# Substitutions in a minibinder against a ribosomal protein eL8/eL30/eS12/Gadd45 domain-containing protein

The target is a ribosomal protein eL8/eL30/eS12/Gadd45 domain-containing protein: MNKQKLSNLLGLAQRAGKLISGEELVIKAIQEGKAKLVFLANDAASNLTKKVTDKGHYYEVQVSTVFSTLELSTAIGRARKVVAVVDAGFSKKMRSLME

The starting minibinder is: MSYREFFEALRRDFSSPEDESIFRAIAALAYEESRRAASMLRNSSSEEDRERGRRILRNLRKAAEALENGEDQDKIIELLGKVVQ

Here is the predicted structure of the unmutated complex.
């Protein structure tokens, strides 16, 4: 796995308008089938972690915890603990970098 | 610089529609940044803004050269990312 390339792609996806961030909007994106891949900060509170993980499992959306809050916030340029990738191209490339 | 020629000349080295989609999104962002850079050069009285505009266009040319030289997909994405950052 190459975390730096993955972080770079997150930043590009943010600039391209292909990310949804924040708990409520990400949960909605998972439920509506828009979320192709979710990043959840590995230091997020237990209630947020459970909620996002459960929704990801139920709706069959991959949830990655490879980034801390600081790493995730740095990648996208704003303070966030959870982010959904809503583009198939970006999500496919990100998944290839996670392997 | 002709932005149409740049984007038309970009090779289709991607193996799938998803790979092409990410490339097109990044290229569209680079195109928007190149337009902004041209405006900075044409319309700004600030040398700092003009220098920023020149840097953007130089980085876009580096990405075009990398494509012409056949550098791999990850390198092209990295270089195009620098244009928009």
């Amino acid at each position: 796995m190459n975390k730096q390339k993955l972080s770079n792609l997150l930043g590009l996806a943010q600039r391209a308008g292909k990310l949804i961030s924040g708990e409520e909007l990400v949960i909605k994106a998972i439920q509506e089938g828009k979320a192709k891949l979710v990043f959840l900060a590995n230091d997020a509170a237990s209630n947020l972690t459970k909620k996002v993980t459960d929704k990801g499992h139920y709706y069959e959306v991959q949830v990655s915890t490879v980034f801390s809050t600081l790493e995730l916030s740095t990648a996208i340029g704003r303070a966030r603990k959870v982010v959904a990738v809503v583009d198939a191209g970006f999500s496919k490339k990100m998944r290839s970098l996670m392997e | 610089m002709s932005y149409r020629e740049f984007f038309e000349a970009l090779r289709r080295d991607f193996s799938s529609p998803e790979d092409e989609s990410i490339f097109r999104a990044i290229a569209a962002l680079a195109y928007e940044e190149s337009r902004r850079a041209a405006s900075m050069l044409r319309n700004s009285s600030s040398e700092e803004d003009r220098e920023r505009g020149r840097r953007i266009l130089r980085n876009l040319r580096k990405a075009a050269e990398a494509l012409e030289n056949g550098e791999d997909q990850d390198k092209i994405i990295e270089l195009l990312g620098k244009v928009v950052q």

Every structure and binding effect described here is predicted by computation, and none has been measured.

Step 1. Q: Would p.Ala25Trp in the binder's helix 2, with p.Asp74Gln in helix 4, leave it binding any differently from the starting design? A: Yes, more weakly, the prediction says. Neither design settles into a reliable position on the target, so contacts cannot tell us whether the added bulk or the lost charge matters. The starting design remains the incumbent, the best so far.

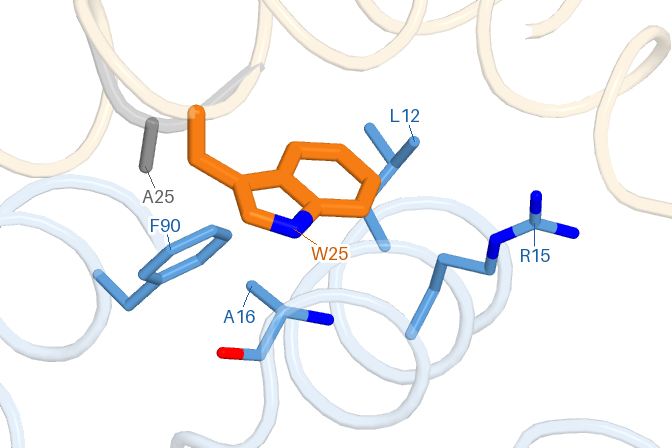
The binder's p.Ala25Trp, old side chain gray and new one orange, with target Leu12, Arg15, Ala16 and Phe90 in blue. Dashes in these pictures mark polar contacts in a single prediction; some don't hold up in repeat predictions, and the text doesn't count them.

Step 2. Q: Does p.Glu65Lys, in helix 3, favour or disfavour binding? A: It is predicted to do neither. The charge is reversed, but the binder's placement is still uncertain, and the substitution is dropped.

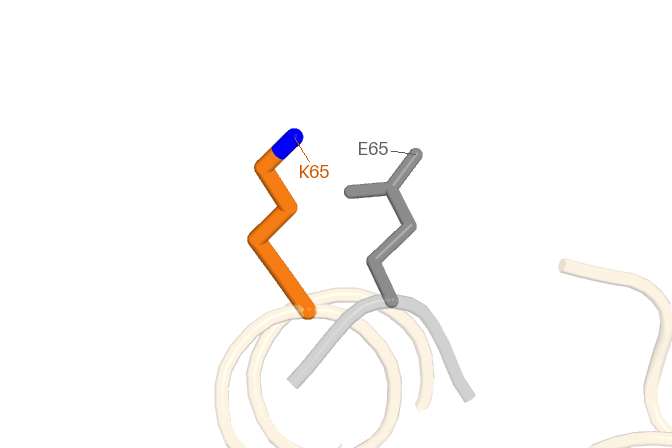
The binder's p.Glu65Lys, with no target residue near enough to draw.

Step 3. Q: With p.Gly81Ala, in helix 4, is binding tightened or loosened? A: Tightened, by the look of the prediction. The binder now takes a definite position, with its Ala81 resting against target Asn8. Alanine supports a helix better than flexible glycine and offers a small packing surface, and either could explain the gain. This variant becomes the incumbent.

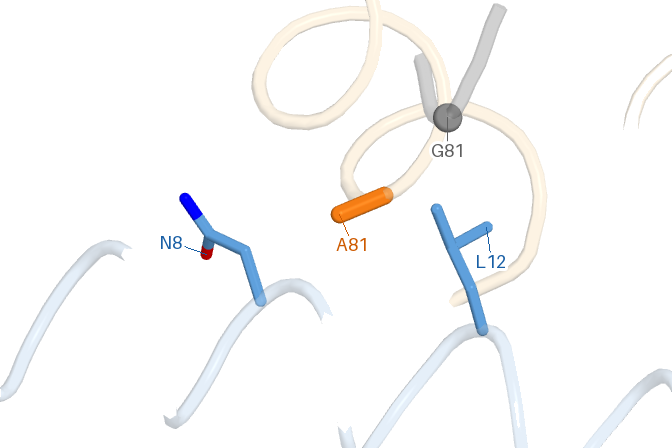
The binder's p.Gly81Ala beside target Asn8 and Leu12.

Step 4. Q: Would p.Ser21Arg, in helix 2, bind any differently from the incumbent? A: Yes, it is expected to bind more weakly. Binder Ser21 hydrogen-bonds to Asp87 in a target loop, whereas the arginine variant cannot be placed reliably. Arginine might seem a natural partner for aspartate, but this spot probably lacks room for it. Serine stays.

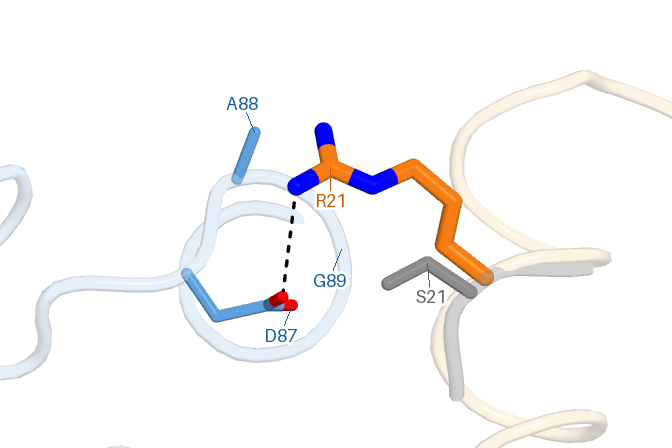
The binder's p.Ser21Arg with target Asp87, Ala88 and Gly89.

Step 5. Q: Does p.Leu29Ile, in helix 2, favour or disfavour binding? A: It greatly favours predicted binding. Leucine lies against target Arg15 and Ala16, and isoleucine reaches target Leu12 as well. Elsewhere, binder Glu32 gains a salt bridge to Arg15 and binder Leu80 meets Leu12, while binder Val84 loses a backbone hydrogen bond to Arg15. Branching nearer the backbone may let both helices seat better around Leu12. Ile29 is carried forward.

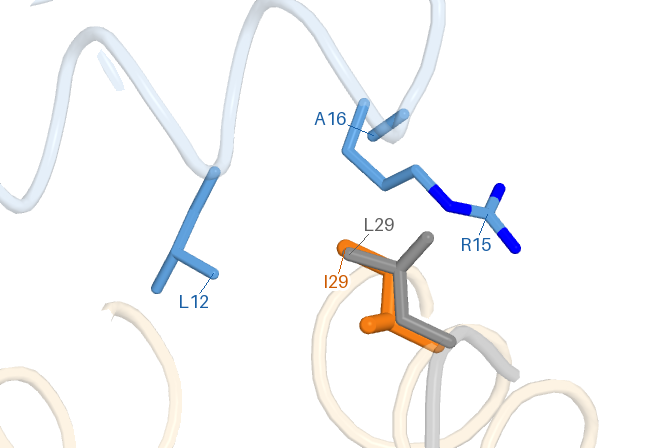
The binder's p.Leu29Ile with target Leu12, Arg15 and Ala16.

Step 6. Q: With p.Ser21Arg and p.Ile29Gln, both in helix 2, is binding tightened or loosened? A: Greatly loosened, as modelled. The incumbent's Ser21 bonds to target Asp87 and its Ile29 covers target Leu12, Arg15 and Ala16, but the variant has no dependable placement. Arg21 was already unfavourable alone, and a polar glutamine on a largely nonpolar patch may add to the cost. Neither is kept.

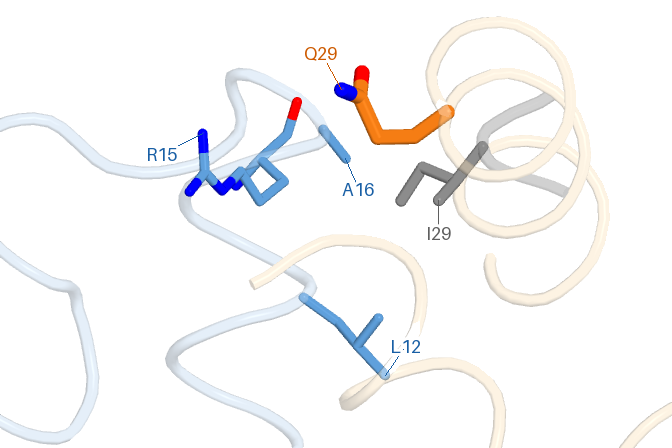
The binder's p.Ile29Gln with target Leu12, Arg15 and Ala16.

Step 7. Q: Would p.Glu18Ala and p.Ile22Leu, both in helix 2, change binding? A: No, the prediction is essentially the same. Binder Ala18 still touches target Lys92 but cannot form glutamate's salt bridge. Binder Leu22 meets target Gly89, Phe90 and Lys93 just as isoleucine does, while binder Ile77 slips off target Asn8. The bridge seems dispensable, at least in this pairing. The incumbent stays.

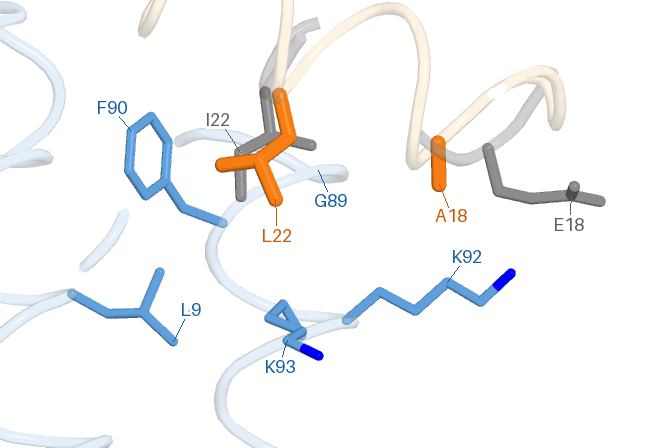
The binder's p.Ile22Leu and p.Glu18Ala with target Leu9, Gly89, Phe90, Lys92 and Lys93.

Step 8. Q: Do p.Ile29Arg in helix 2 and p.Asp74Glu in helix 4 favour or disfavour binding? A: They strongly disfavour predicted binding. The incumbent's Ile29 sits against target Leu12, Arg15 and Ala16, and its Asp74 forms salt bridges with target Lys5 and Lys93. The variant finds no clear position. Arginine may repel Arg15, and the longer glutamate may fit the lysines poorly, but their effects cannot be separated. Both are dropped.

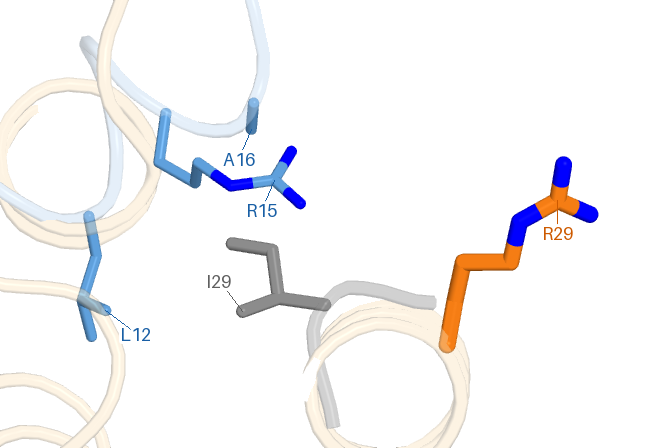
The binder's p.Ile29Arg, overlaid on the earlier design's pose, with target Leu12, Arg15 and Ala16.

Step 9. Q: With p.Glu78Asp, in helix 4, is binding tightened or loosened? A: Much loosened, according to the prediction. Glutamate only grazes target Asn8, whereas aspartate hydrogen-bonds to it and forms a salt bridge with target Lys5. However, binder Asp74 loses its own bridge to Lys5, binder Glu18 loses its bridge to target Lys92 while gaining contact with target Gly89, and binder Ile77 leaves Asn8. The new contacts apparently come at the expense of a better arrangement. Glu78 stays.

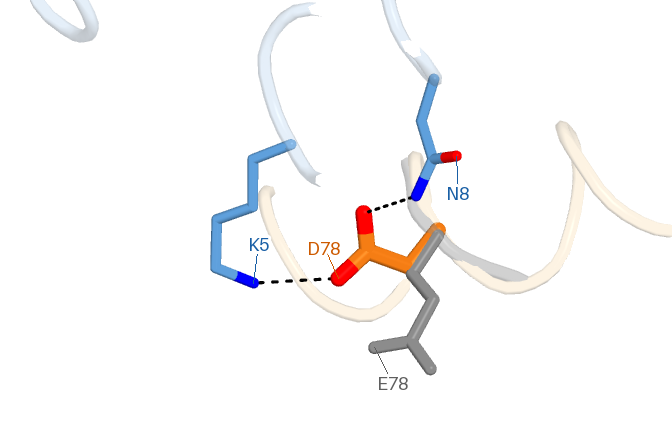
The binder's p.Glu78Asp with target Lys5 and Asn8.

Step 10. Q: Would p.Phe7Tyr in helix 1 and p.Leu80Met in helix 4 leave the binder binding any differently? A: Yes, far more strongly, as computed. Binder position 7 makes no lasting target contact either way, and methionine, like leucine, lies against target Leu12. Binder Ser21 now touches target Phe90 and binder Ile26 reaches Leu12, while binder Ile22 leaves target Gly89 and binder Val84 leaves Leu12. Flexible methionine may let the interface resettle, or tyrosine may act through the binder's fold, so neither alone gets the credit. Both join the incumbent.

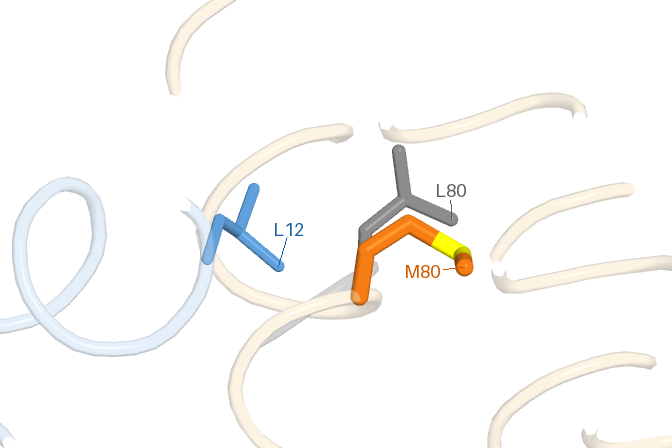
The binder's p.Leu80Met beside target Leu12.

Step 11. Q: Does p.Glu8Arg, in helix 1, favour or disfavour binding? A: It is expected to do neither. Neither side chain stays in touch with the target, which probably explains why the charge reversal is tolerated. The incumbent is unchanged.

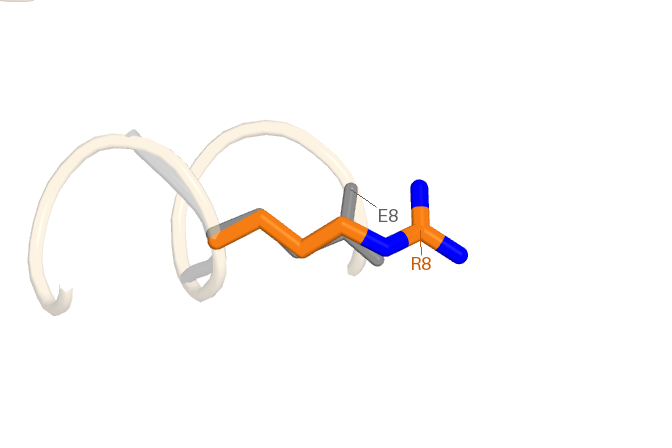
The binder's p.Glu8Arg, with no target residue close enough to show.

Step 12. Q: With p.Ser21Gly and p.Ile26Asn, both in helix 2, is binding tightened or loosened? A: Sharply loosened, by the look of the model. The incumbent's Ser21 engages target Asp87 and Phe90, and its Ile26 leans on target Leu12, but the variant's placement is uncertain. Glycine removes a hydroxyl, asparagine makes a nonpolar contact polar, and both are poor helix formers. Any of these could contribute, and neither substitution is kept.

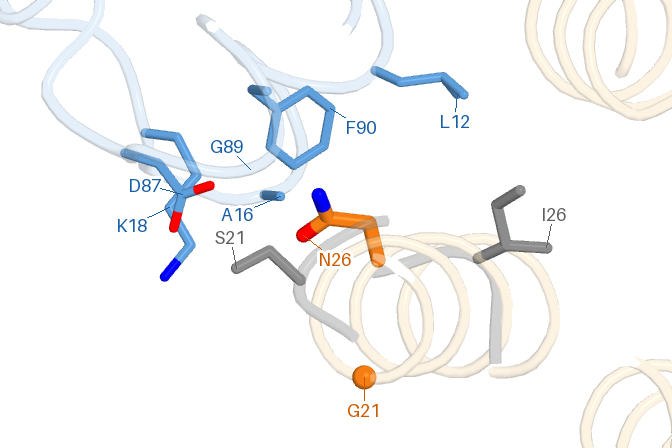
The binder's p.Ile26Asn and p.Ser21Gly, overlaid on the earlier design's pose, with target residues including Leu12, Ala16, Asp87 and Phe90.

Step 13. Q: Would p.Glu32Gln in helix 2 and p.Gln73Pro in helix 4 alter binding? A: Yes, predicted binding is weaker. Binder position 32 loses its salt bridge to target Arg15, which now has the binder's similarly charged Arg36 nearby. Binder position 73 loses a glancing contact with target Lys93. Proline can also disturb a helix, though this pair alone cannot show which substitution matters. The incumbent stays.

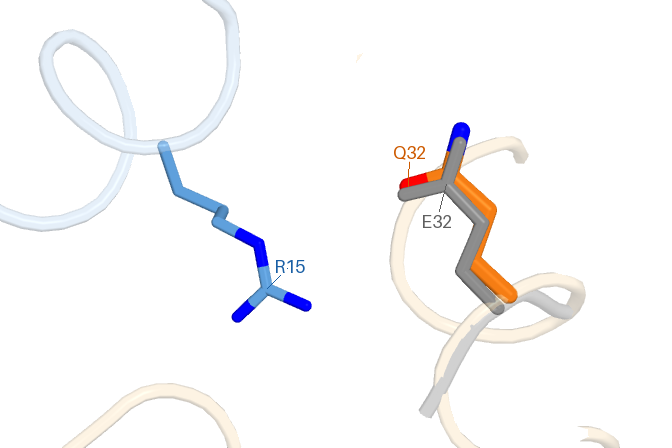
The binder's p.Glu32Gln beside target Arg15.

Step 14. Q: Does p.Glu32Leu, in helix 2, favour or disfavour binding? A: Neither, in the prediction. The bridge to target Arg15 again disappears and binder Arg36 comes close to it, while binder Val84 regains its backbone hydrogen bond to that arginine. The Glu32 bridge therefore looks optional. Leucine is not adopted.

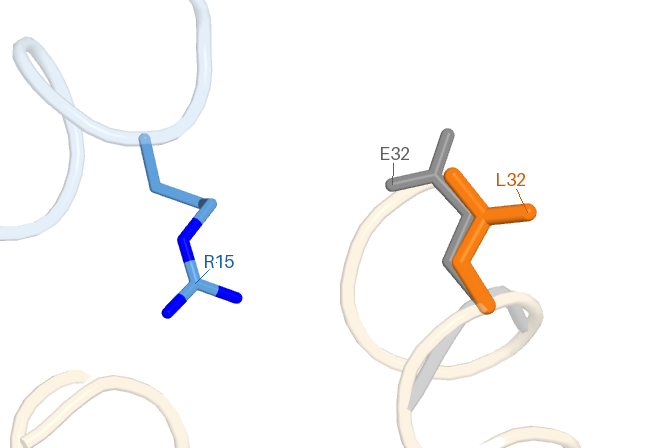
The binder's p.Glu32Leu beside target Arg15.

Step 15. Q: With p.Glu33Arg in helix 2 and p.Ile77Gln in helix 4, is binding tightened or loosened? A: Greatly loosened, as computed. Binder position 33 exchanges a salt bridge with target Arg15 for a positive charge beside it. Binder Ile77 spans target Asn8, Leu9 and Leu12, whereas glutamine keeps only Leu12, and binder Met80 loses its hold on that leucine. Repulsion and poorer packing are both plausible causes. The pair is dropped.

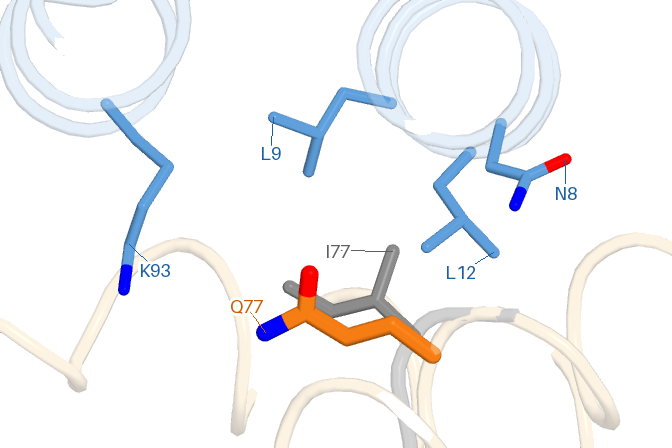
The binder's p.Ile77Gln with target Asn8, Leu9, Leu12 and Lys93.

Step 16. Q: Would p.Glu78Lys, in helix 4, bind any differently from the incumbent? A: No, essentially no differently in the model. Lysine, like glutamate, merely brushes target Asn8. Since long side chains of either charge are tolerated, aspartate's penalty in step 9 probably comes from its short reach and the rearranged contacts. Glu78 remains.

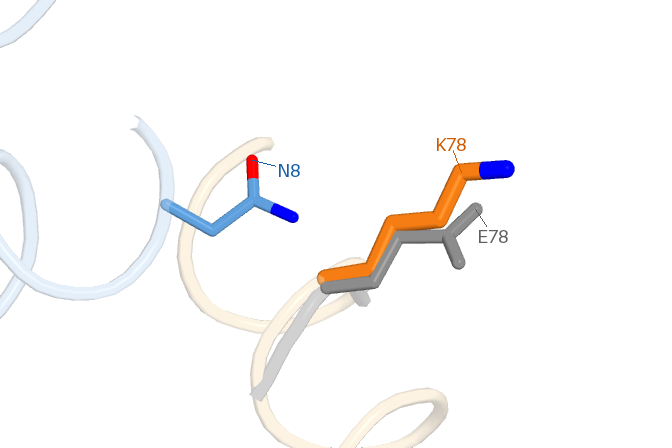
The binder's p.Glu78Lys beside target Asn8.

Step 17. Q: Does p.Ala81Glu, in helix 4, favour or disfavour binding? A: It is computed to do neither. Both residues rest on target Asn8 and both suit a helix, suggesting that step 3 owes more to replacing glycine than to alanine's small size. Ala81 stays.

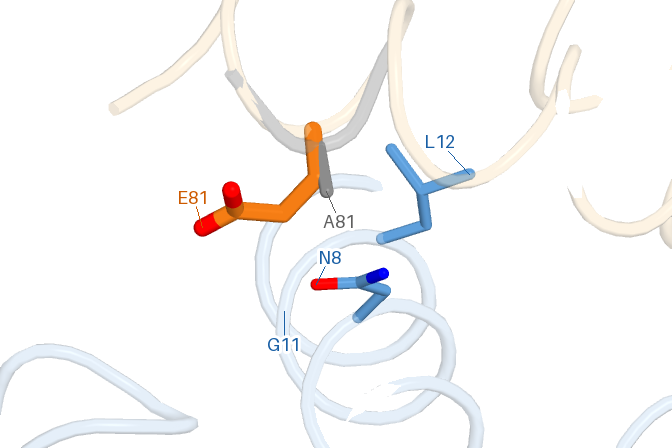
The binder's p.Ala81Glu with target Asn8, Gly11 and Leu12.

Step 18. Q: With p.Ile26Val, in helix 2, is binding tightened or loosened? A: Seemingly neither, going by the prediction. The shorter valine only just reaches target Leu12, against which isoleucine packs. A lighter nonpolar contact appears sufficient here, and the incumbent keeps Ile26.

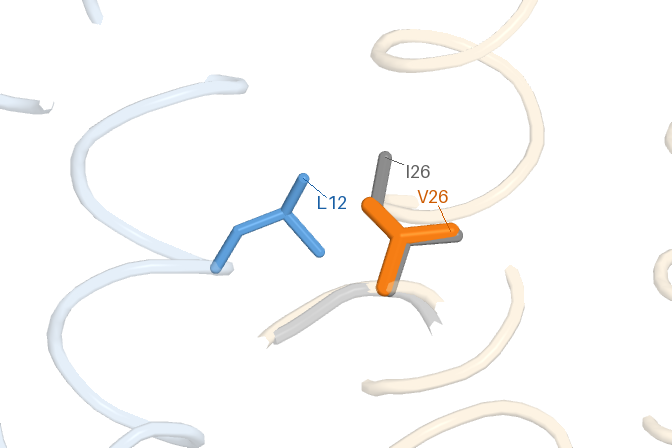
The binder's p.Ile26Val beside target Leu12.

Step 19. Q: Would p.Glu32Gln on its own, in helix 2, change binding? A: No, predicted binding is about the same. The salt bridge with target Arg15 fades to a faint contact, and binder Arg36 again lies near that arginine. Because this is tolerated, the loss in step 13 probably comes from Pro73, alone or in combination. The incumbent stays.

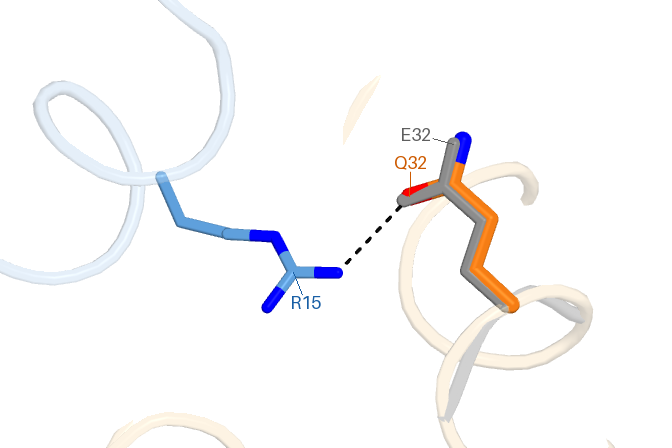
The binder's p.Glu32Gln with target Arg15.

The best design overall is the one from step 10, carrying p.Phe7Tyr, p.Leu29Ile, p.Leu80Met and p.Gly81Ala. Its interface is modelled with confidence, and it is predicted to bind far better than the start.

Its sequence is: MSYREFYEALRRDFSSPEDESIFRAIAAIAYEESRRAASMLRNSSSEEDRERGRRILRNLRKAAEALENGEDQDKIIELMAKVVQ

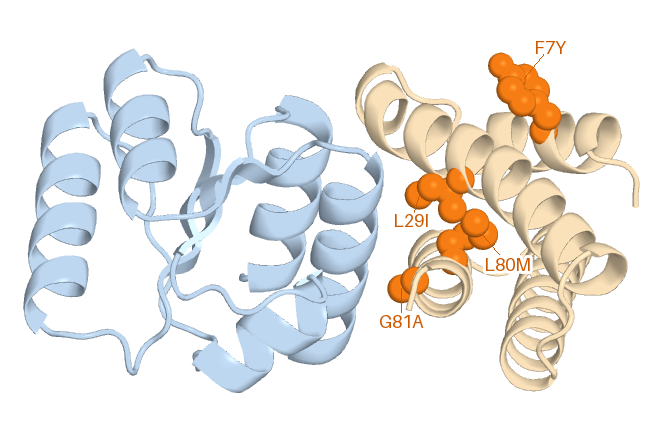
The whole final complex, target pale blue and binder pale orange, with side chains that differ from the start as orange spheres.

The predictions favour a binder whose helices 2 and 4 present nonpolar side chains around target Leu12 and Phe90. Binder Ile26, Ile77 and Met80 gather at Leu12, while binder Ile22 and Ala25 cover Phe90. Similar residues seem acceptable at binder positions 22 and 26, but position 29, which lies against target Arg15 along with binder Val84, strongly prefers isoleucine to leucine. Binder position 21 suits a small hydrogen-bonding serine facing target Asp87, and position 81 suits a helix-forming residue against target Asn8.

Around this core, the favoured design meets positive target residues with acidic ones: binder Glu33 pairs with Arg15, and binder Asp74 with Lys5 and Lys93. Neither is tested alone, but every variant that alters them fares worse. The bridges from binder Glu18 and Glu32 look more dispensable.

The predictions disfavour arginine at binder position 21, aspartate at 78, glycine at 81 and probably proline at 73. On the weaker evidence of paired substitutions, they also argue against glycine at 21, tryptophan at 25, a positive charge at 33, and polar or charged side chains at 26, 29 and 77.